Target, RNA 2',3'-cyclic phosphodiesterase from Aquifex aeolicus: MKVVRAFVGFFTSKSINEVAERIKKEVDLKIMGKWVEPQNVHMTLQFLGDITEAQAIEVIKNLQEISKKNIPFRIKYKGLGVFPDVKRPRVLWIGVSEGANKLTNLAKEVARLNAKKGIIPKNSKNFVPHVTICRIKSYDRKTLNELLRKYRTVEFGEDEVNKIALISSTLTSVGPIYTVVEEFYLGG

Starting nanobody (VHH): QVQLVESGGGMVQPGGSLRLSCAASGFSFSDYDMSWVRRAPGKGPEWVSTIDPSGDHTFYADSVKGRFTISRDNAKNTLYLQMNSLKPEDTALYYCARDMAEYNWGTDYDHWGQGTQVTVSS

Co-folded model of the target and the binder:
């Protein structure tokens, strides 16, 4: 049975798609890694890991149901953060201020319906809305700390969340390649 | 079924060396970040080191930097930790973990081994 690495989410609008390139230039090689190309900038609601074709079909059914029950909403992008923490920064990301609770509720609904079908054995209660801009491979600690402090209150833009998708990923040496398997527009 | 089995622990005197191994099965090992995490007596888990899927990028806790070297052999589905200049403070149960920090925020590791004991004492 073939498996595919997948997540539930959506691609962001142009309001923040080029922030990764701007920050990359600002840090001038003192934070190096796989900086996200504008076309790949996205919000993840649930990472599914490796799923089978049968599981993907069930996820798609759940997303269709969820899309009918939710209306579009606005989010505002604010601040920079890292995962898992500042002592081992692996991912540099943009946070969400306005609309974070609605994203959290949407992610919980996705996880709940998929769990009923045995998809992903753990349901994370610590969802943090975020948009990845760099998968860090090396960094200068002072530069990173100053960057996080500088951008803590900066607003990068906004977006309307109006669709959700099942997206597959293929990891390559130059970064992931994303394919929309199926997407649904939110009702309203 | 994801399985991670650590080996190579033991008792060693301060200044000594050990090489830990972790045999992985049940998943596409070469697609995942992998980490070593340790738990000393009476303490919670402490991250030690992480290696990316290709093996080209490694990260270390400050307490082990310069003494420990993480590596992987994707052809053998095996993760390694070379531990040199061992100190009593390195005494712990060492776990191999599949690292999900990039994809699964709020849960750093989704699968762990049973651990292998390292004891550094004179």
């Amino acid at each position: 049975m073939k498996v595919v690495r997948a997540f539930v989410g959506f691609f962001t609008s142009k309001s923040i798609n080029e922030v990764a390139e701007r920050i990359k230039k600002e840090v001038d090689l003192k934070i190096m890694g796989k900086w996200v190309e504008p076309q790949n900038v996205h919000m993840t609601l649930q990472f599914l890991g490796d799923i089978t074709e049968a599981q993907a079909i069930e996820v798609i059914k759940n997303l269709q149901e969820i899309s009918k029950k939710n209306i579009p909403f606005r989010i505002k992008y604010k601040g920079l953060g890292v995962f898992p923490d500042v002592k081992r920064p692996r991912v540099l990301w943009i946070g969400v201020s306005e609309g974070a609770n609605k994203l959290t509720n949407l992610a919980k609904e996705v996880a709940r319906l998929n769990a009923k079908k045995g998809i992903i054995p753990k349901n994370s209660k610590n969802f943090v809305p975020h948009v990845t801009i760099c998968r860090i491979k090396s960094y200068d600690r002072k530069t990173l700390n100053e960057l996080l402090r500088k951008y803590r209150t900066v607003e990068f833009g906004e977006d309307e969340v109006n669709k959700i998708a099942l997206i597959s990923s293929t990891l390559t040496s130059v970064g992931p390649i994303y394919t929309v398997v199926e997407e649904f527009y939110l009702g309203g | 079924q994801v399985q991670l089995v650590e080996s190579g622990g033991g008792m060693v005197q301060p200044g000594g060396s050990l090489r830990l191994s972790c045999a992985a099965s049940g998943f596409s090992f070469s697609d995942y970040d992998m980490s070593w995490v340790r738990r000393a007596p009476g303490k919670g888990p402490e991250w030690v080191s992480t290696i990316d899927p290709s093996g080209d990028h490694t990260f270390y806790a400050d307490s082990v930097k310069g003494r420990f070297t993480i590596s992987r052999d994707n052809a053998k589905n095996t993760l390694y930790l070379q531990m040199n200049s061992l100190k009593p403070e390195d005494t712990a149960l060492y776990y191999c973990a599949r690292d999900m920090a990039e994809y699964n925020w709020g849960t750093d590791y989704d699968h762990w081994g049973q651990g292998t004991q390292v004891t550094v004492s004179s």

The site spanned several target strands and nearby loops, mixing basic side chains (Arg5, Arg88, Arg90, Arg135, Lys137) with aromatic ones (Phe47, Phe83, Phe127). The starting nanobody met it with all three CDR loops. Every structure here was predicted, and every outcome came from scoring those models, with nothing measured. Residues are numbered sequentially along each chain, without an antibody numbering scheme.

## Design 1: D33E/H57D

D33E/H57D ranked worse than the start. Binder Asp33 in CDR1 had formed a salt bridge with target Arg90, and His57 in CDR2 had rested against target Lys137. The variant could not be placed reliably, so its contacts offered no explanation. Adding an acid and lengthening another did not suit this surface, basic though it was.

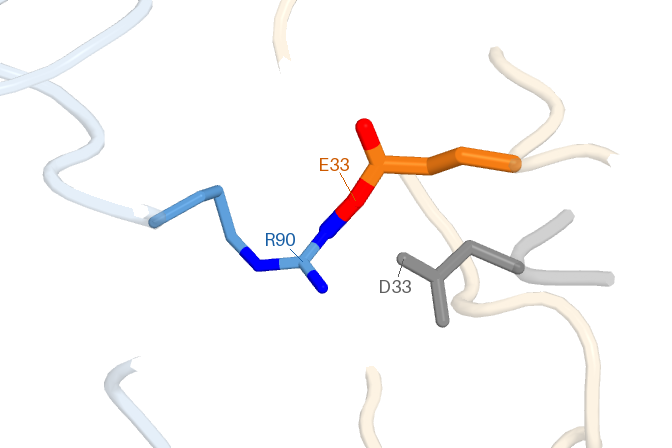
D33E beside target Arg90, with the old side chain in gray, the new one in orange and the target in blue. These views use one predicted model apiece and draw its polar contacts as dashes; the discussion ignores those that don't recur across predictions.

## Design 2: D33W/H57W

D33W/H57W was predicted to be neutral, leaving the start as the current lead. Binder Trp57 spread beyond target Lys137 onto Gly33, Lys34, Arg135 and Ile136. Binder Trp33, however, only grazed target Arg90, with no charge to pair with it, and binder Asp52 lost its salt bridge to Lys137. Wider packing may have offset the lost charge pairs.

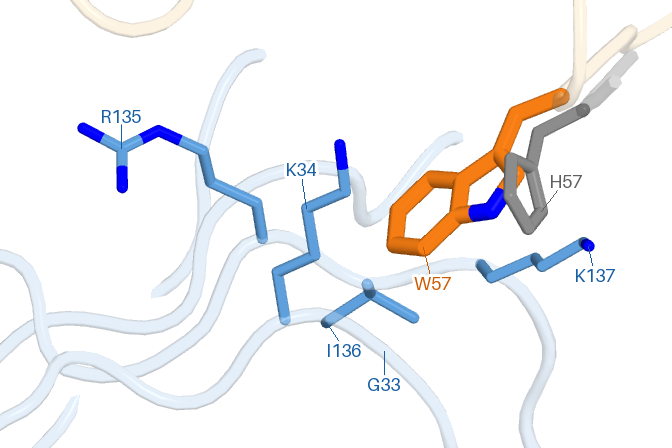
H57W with target Gly33, Lys34, Arg135, Ile136 and Lys137.

## Design 3: D31Y/H57Y

D31Y/H57Y was predicted to bind better and became the current lead. In CDR1, Tyr31 kept the backbone hydrogen bond to target Arg5, while in CDR2, Tyr57 lay against target Lys137 as histidine had. Binder Tyr32 stopped packing against Arg5, and binder Trp105 lost a hydrogen bond to target His130. These contacts did not explain the gain, and neither substitution could be credited alone.

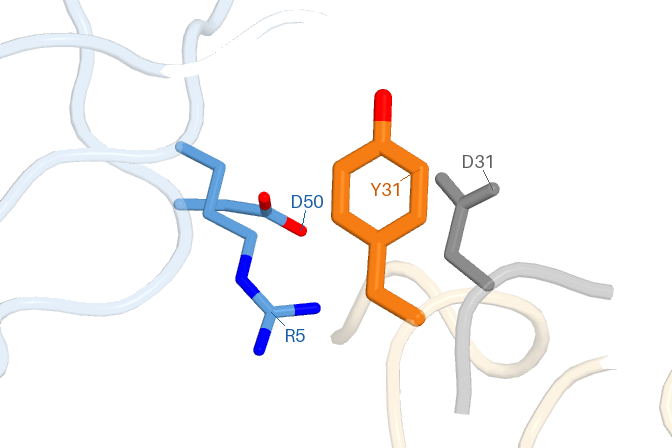
D31Y with target Arg5 and Asp50.

## Design 4: Y57H/A101P

With Y57H/A101P, the modelled interface deteriorated slightly, and the pair was dropped. Binder His57 made no lasting contact where tyrosine had met target Lys137. In CDR3, Ala101 had brushed target Phe83, Pro84 and Arg90, whereas proline settled against Arg135 in a shifted pose. Binder Asp33 gained a salt bridge, but Asp52, Glu102 and Asp108 lost theirs, possibly an unfavorable trade.

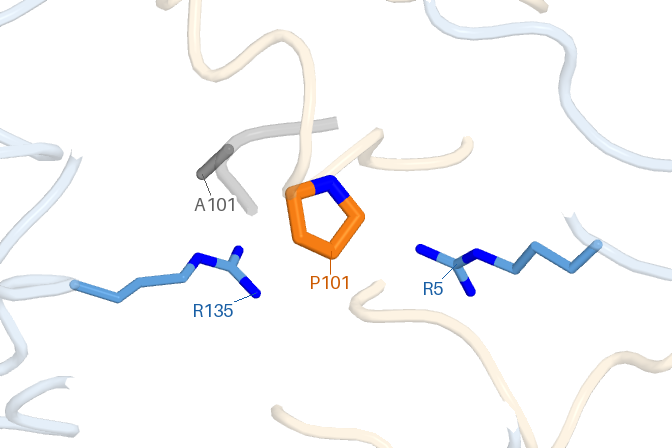
A101P with target Arg5 and Arg135, the old binder overlaid on the new pose.

## Design 5: F59W

F59W ranked level with the current lead and was not kept. Phe59 in CDR2 had touched target Lys137, and the larger indole reached Arg90 too. The binder shifted, bringing CDR1 against target Leu171, Thr172 and Ser173, but losing salt bridges to Lys137 and Arg135 and some packing against Phe47. Extra bulk appeared only to exchange one set of contacts for another.

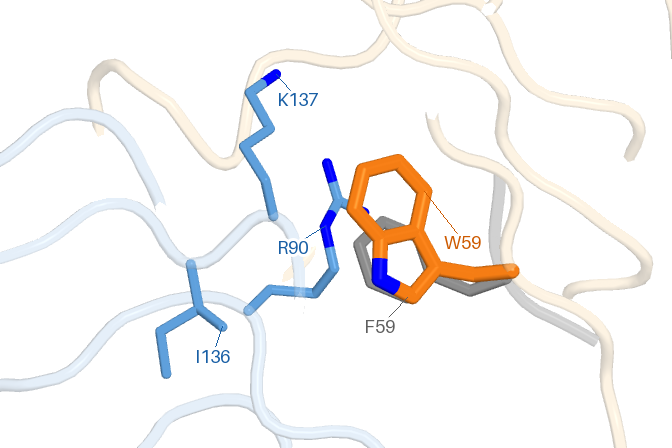
F59W with target Arg90, Ile136 and Lys137.

## Design 6: Y32S/Y57H

Y32S/Y57H was inferior by the score and was set aside. Binder Tyr32 had lightly touched target Arg5, Phe47, Gly49 and Asp50, and binder Tyr57 had leaned on Lys137. No dependable pose emerged for the variant. Since His57 had allowed a pose before, removing the ring at position 32 was a plausible cause, though it was not tested alone.

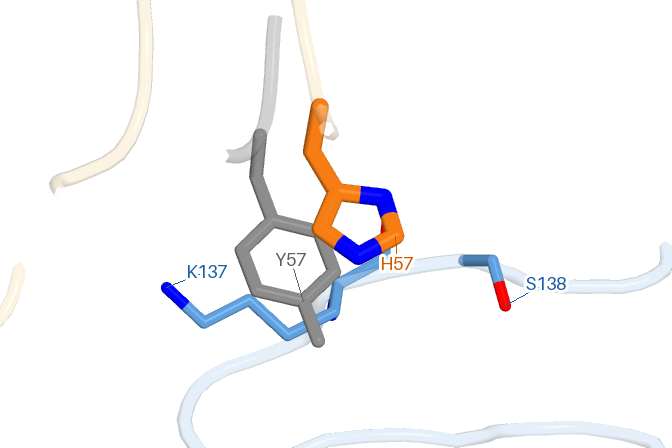
Y57H with target Lys137 and Ser138.

## Design 7: Y57W

Y57W was predicted to be neutral, so Tyr57 stayed. Tryptophan kept the contact with target Lys137 and added Met32, Gly33, Lys34 and Ile136. As the pose moved, binder Asp52 lost its salt bridge to Lys137, and binder Asp108 and Tyr109 lost their polar links to target Arg88. Covering more surface again seemed to come at a polar cost.

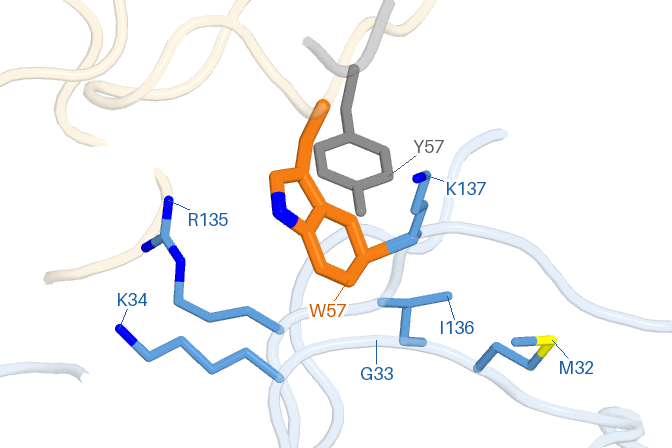
Y57W with target Met32 to Lys34 and Arg135 to Lys137.

## Design 8: F59Y

F59Y ranked far better and was carried into the current lead. Where binder Phe59 had rested on target Lys137, tyrosine lay against Arg90 and hydrogen-bonded to the backbone of Ile136. CDR1 also gained packing against target Val4, Gly49 and Asp50, although binder Asp52 lost its salt bridge. Tyrosine differs from phenylalanine only by a hydroxyl, and the bulkier tryptophan had brought no gain, so a well-placed hydrogen bond was the likely reason.

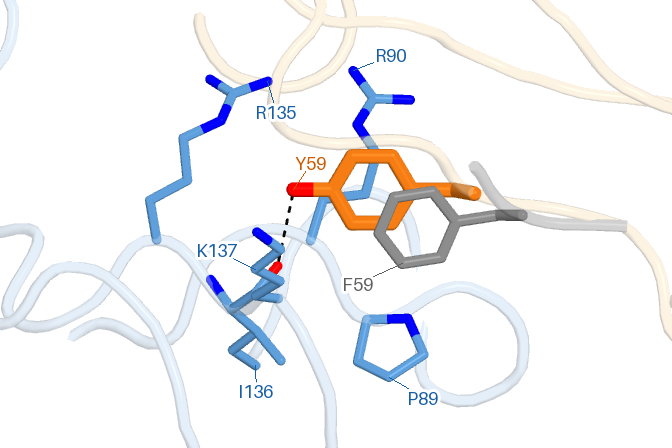
F59Y with target Pro89, Arg90, Arg135, Ile136 and Lys137.

## Design 9: T50P/N104K

T50P/N104K was predicted to bind far worse, and the current lead stood. Asn104 in CDR3 had sat against target Phe83 and Phe127 and hydrogen-bonded to His130. Lysine instead reached target Asn123 and the backbone of Lys122. Binder Pro50 still touched target Arg90, as threonine had, but the pose shifted and binder Ser28 lost its hold on target Asp50. The long, charged lysine may have fitted the aromatic patch poorly, or proline may have strained CDR2.

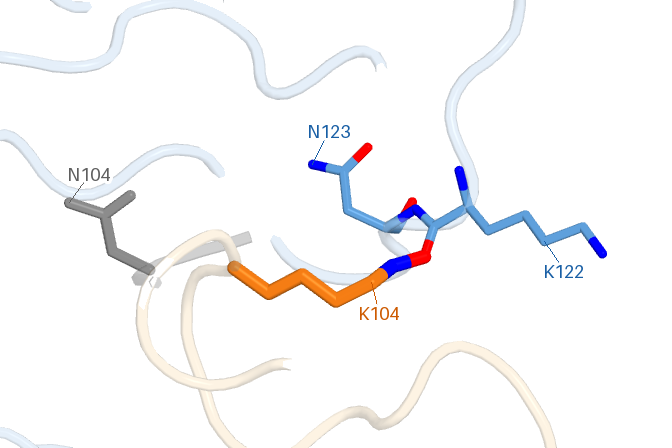
N104K with target Lys122 and Asn123, the old binder overlaid on the new pose.

## Design 10: Y109E

Y109E was predicted to be strongly deleterious and was discarded. Tyr109 in CDR3 had hydrogen-bonded to target Arg88. Glutamate might have paired with that arginine, yet it found no stable partner, and the binder took a different pose. The ring may have been needed to position the polar group or to support the loop.

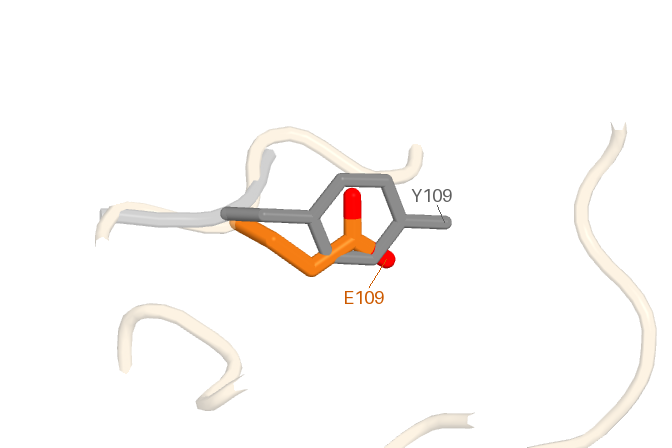
Y109E, with the old binder overlaid on the new pose and no target residue near enough to draw.

## Design 11: Y31E/Y59I

The modelled interface deteriorated sharply with Y31E/Y59I, and neither substitution was kept. Binder Tyr31 had covered target Val3, Val4, Arg5 and Asp50. Glutamate gave up that packing for a salt bridge to Arg5, while bringing its charge near the acidic Asp50. Binder Ile59 still touched target Arg90 but had no hydroxyl for the Ile136 backbone. Either change could have contributed to the decline and the shifted pose.

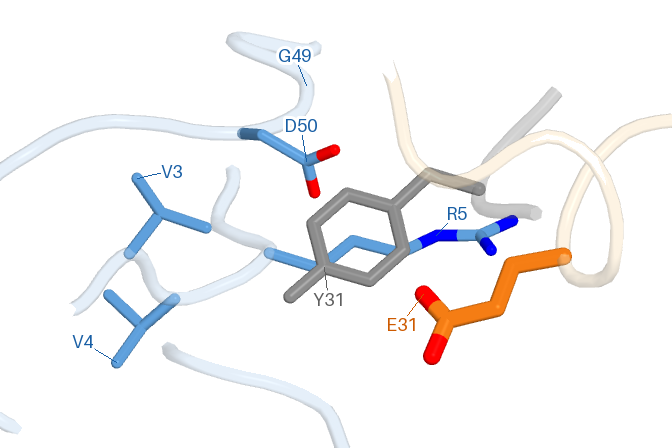
Y31E with target Val3, Val4, Arg5, Gly49 and Asp50.

## Design 12: S28T/N104G

S28T/N104G was far superior by the score and became the current lead. Thr28 in CDR1 held target Asp50 just as serine had. Binder Gly104 gave up asparagine's contacts with target Phe83, Phe127 and His130 for a main-chain hydrogen bond with the backbone of Val128. Its neighbor Trp105 gained a hydrogen bond to the backbone of target Leu45 and packing against helix residues Ala107 and Lys108. Small, flexible glycine may have let CDR3 settle closer, although its effect was not separated from that of Thr28.

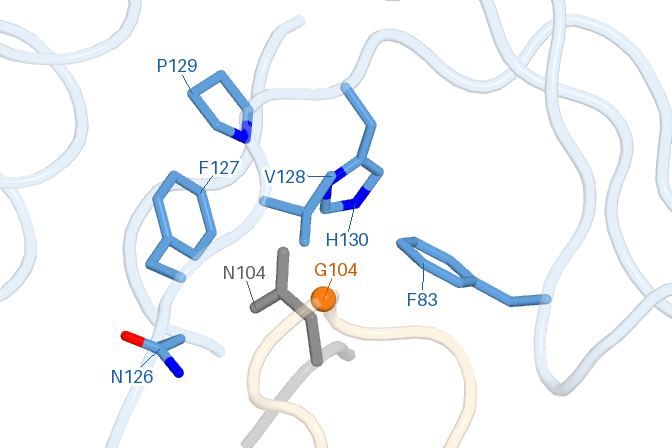
N104G with target Phe83 and Asn126 to His130.

## Design 13: T28S/M100E

T28S/M100E ranked far worse and was not carried forward. In CDR3, Glu100 kept methionine's contact with target Phe47 and added a salt bridge to Arg5. The pose shifted, however: binder Tyr31 lost its contacts with target Val4 and Arg5, and binder Ser28 scarcely reached Asp50, which threonine had held. Serine had bonded to Asp50 in an earlier lead, so suspicion fell on the new charge beside Phe47.

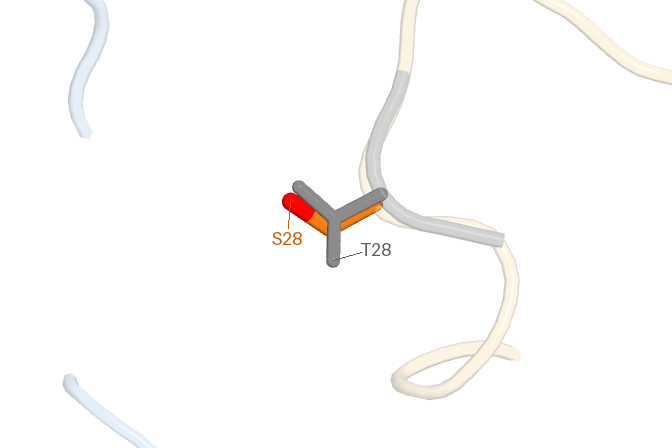
T28S, with the old binder overlaid on the new pose and no target residue within drawing range.

## Design 14: A101V/W105Y

A101V/W105Y was predicted to bind worse than the current lead and was dropped. Binder Val101 extended alanine's contact with target Pro84 to Phe83 and Arg90. Binder Tyr105 stayed against target Phe127 and bonded to Phe47, Ser124 and Asn126, but lacked tryptophan's bond to Leu45 and its packing against Ala107, Lys108 and Ala111. Losing the helix contacts may have outweighed the gains, though valine could also have contributed.

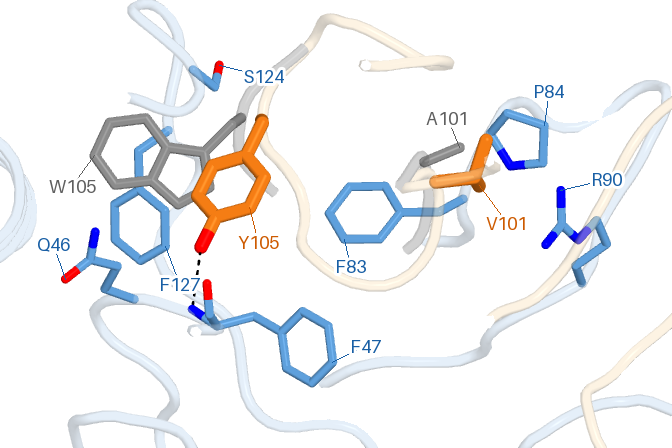
W105Y and A101V with target residues including Phe47, Phe83, Pro84, Arg90, Ser124 and Phe127.

## What the predictions favored

Design 12 was the best overall, carrying S28T/D31Y/H57Y/F59Y/N104G. It ranked far better than the start, and its interface was predicted with confidence.

Final nanobody: QVQLVESGGGMVQPGGSLRLSCAASGFTFSYYDMSWVRRAPGKGPEWVSTIDPSGDYTYYADSVKGRFTISRDNAKNTLYLQMNSLKPEDTALYYCARDMAEYGWGTDYDHWGQGTQVTVSS

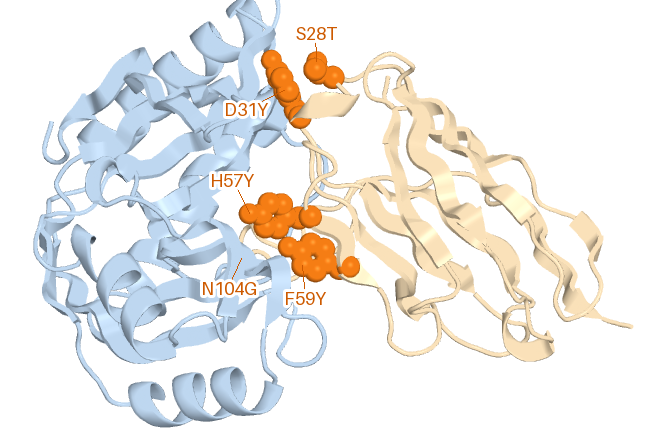
The whole final complex, with the target pale blue, the binder pale orange and side chains that differ from the start as orange spheres.

In CDR1, the predictions favored Thr28 bonded to target Asp50, with Tyr31 and Tyr32 covering the strands around target Arg5 and Phe47. In CDR2, they favored Tyr57 and Tyr59, which combined packing with hydrogen bonds to the target backbone at Lys34 and Ile136; Tyr59 had the clearest support from a single substitution. In CDR3, they favored Gly104 against the backbone of target Val128, Trp105 reaching the helix, uncharged Met100 on target Phe47, and tyrosine retained at 109. Binder Asp33, Asp99, Glu102 and Asp108 supplied the acidic partners for target Arg90, Arg135 and Arg88.

The predictions argued against adding further acids simply because the site was basic: every design with a newly introduced acid ranked lower, even when it formed a salt bridge. Tryptophan at binder position 57 or 59 brought no gain. Designs with proline at 50 or 101, serine at 32, lysine at 104 or tyrosine at 105 also fell behind, although each of these was tested only as part of a pair.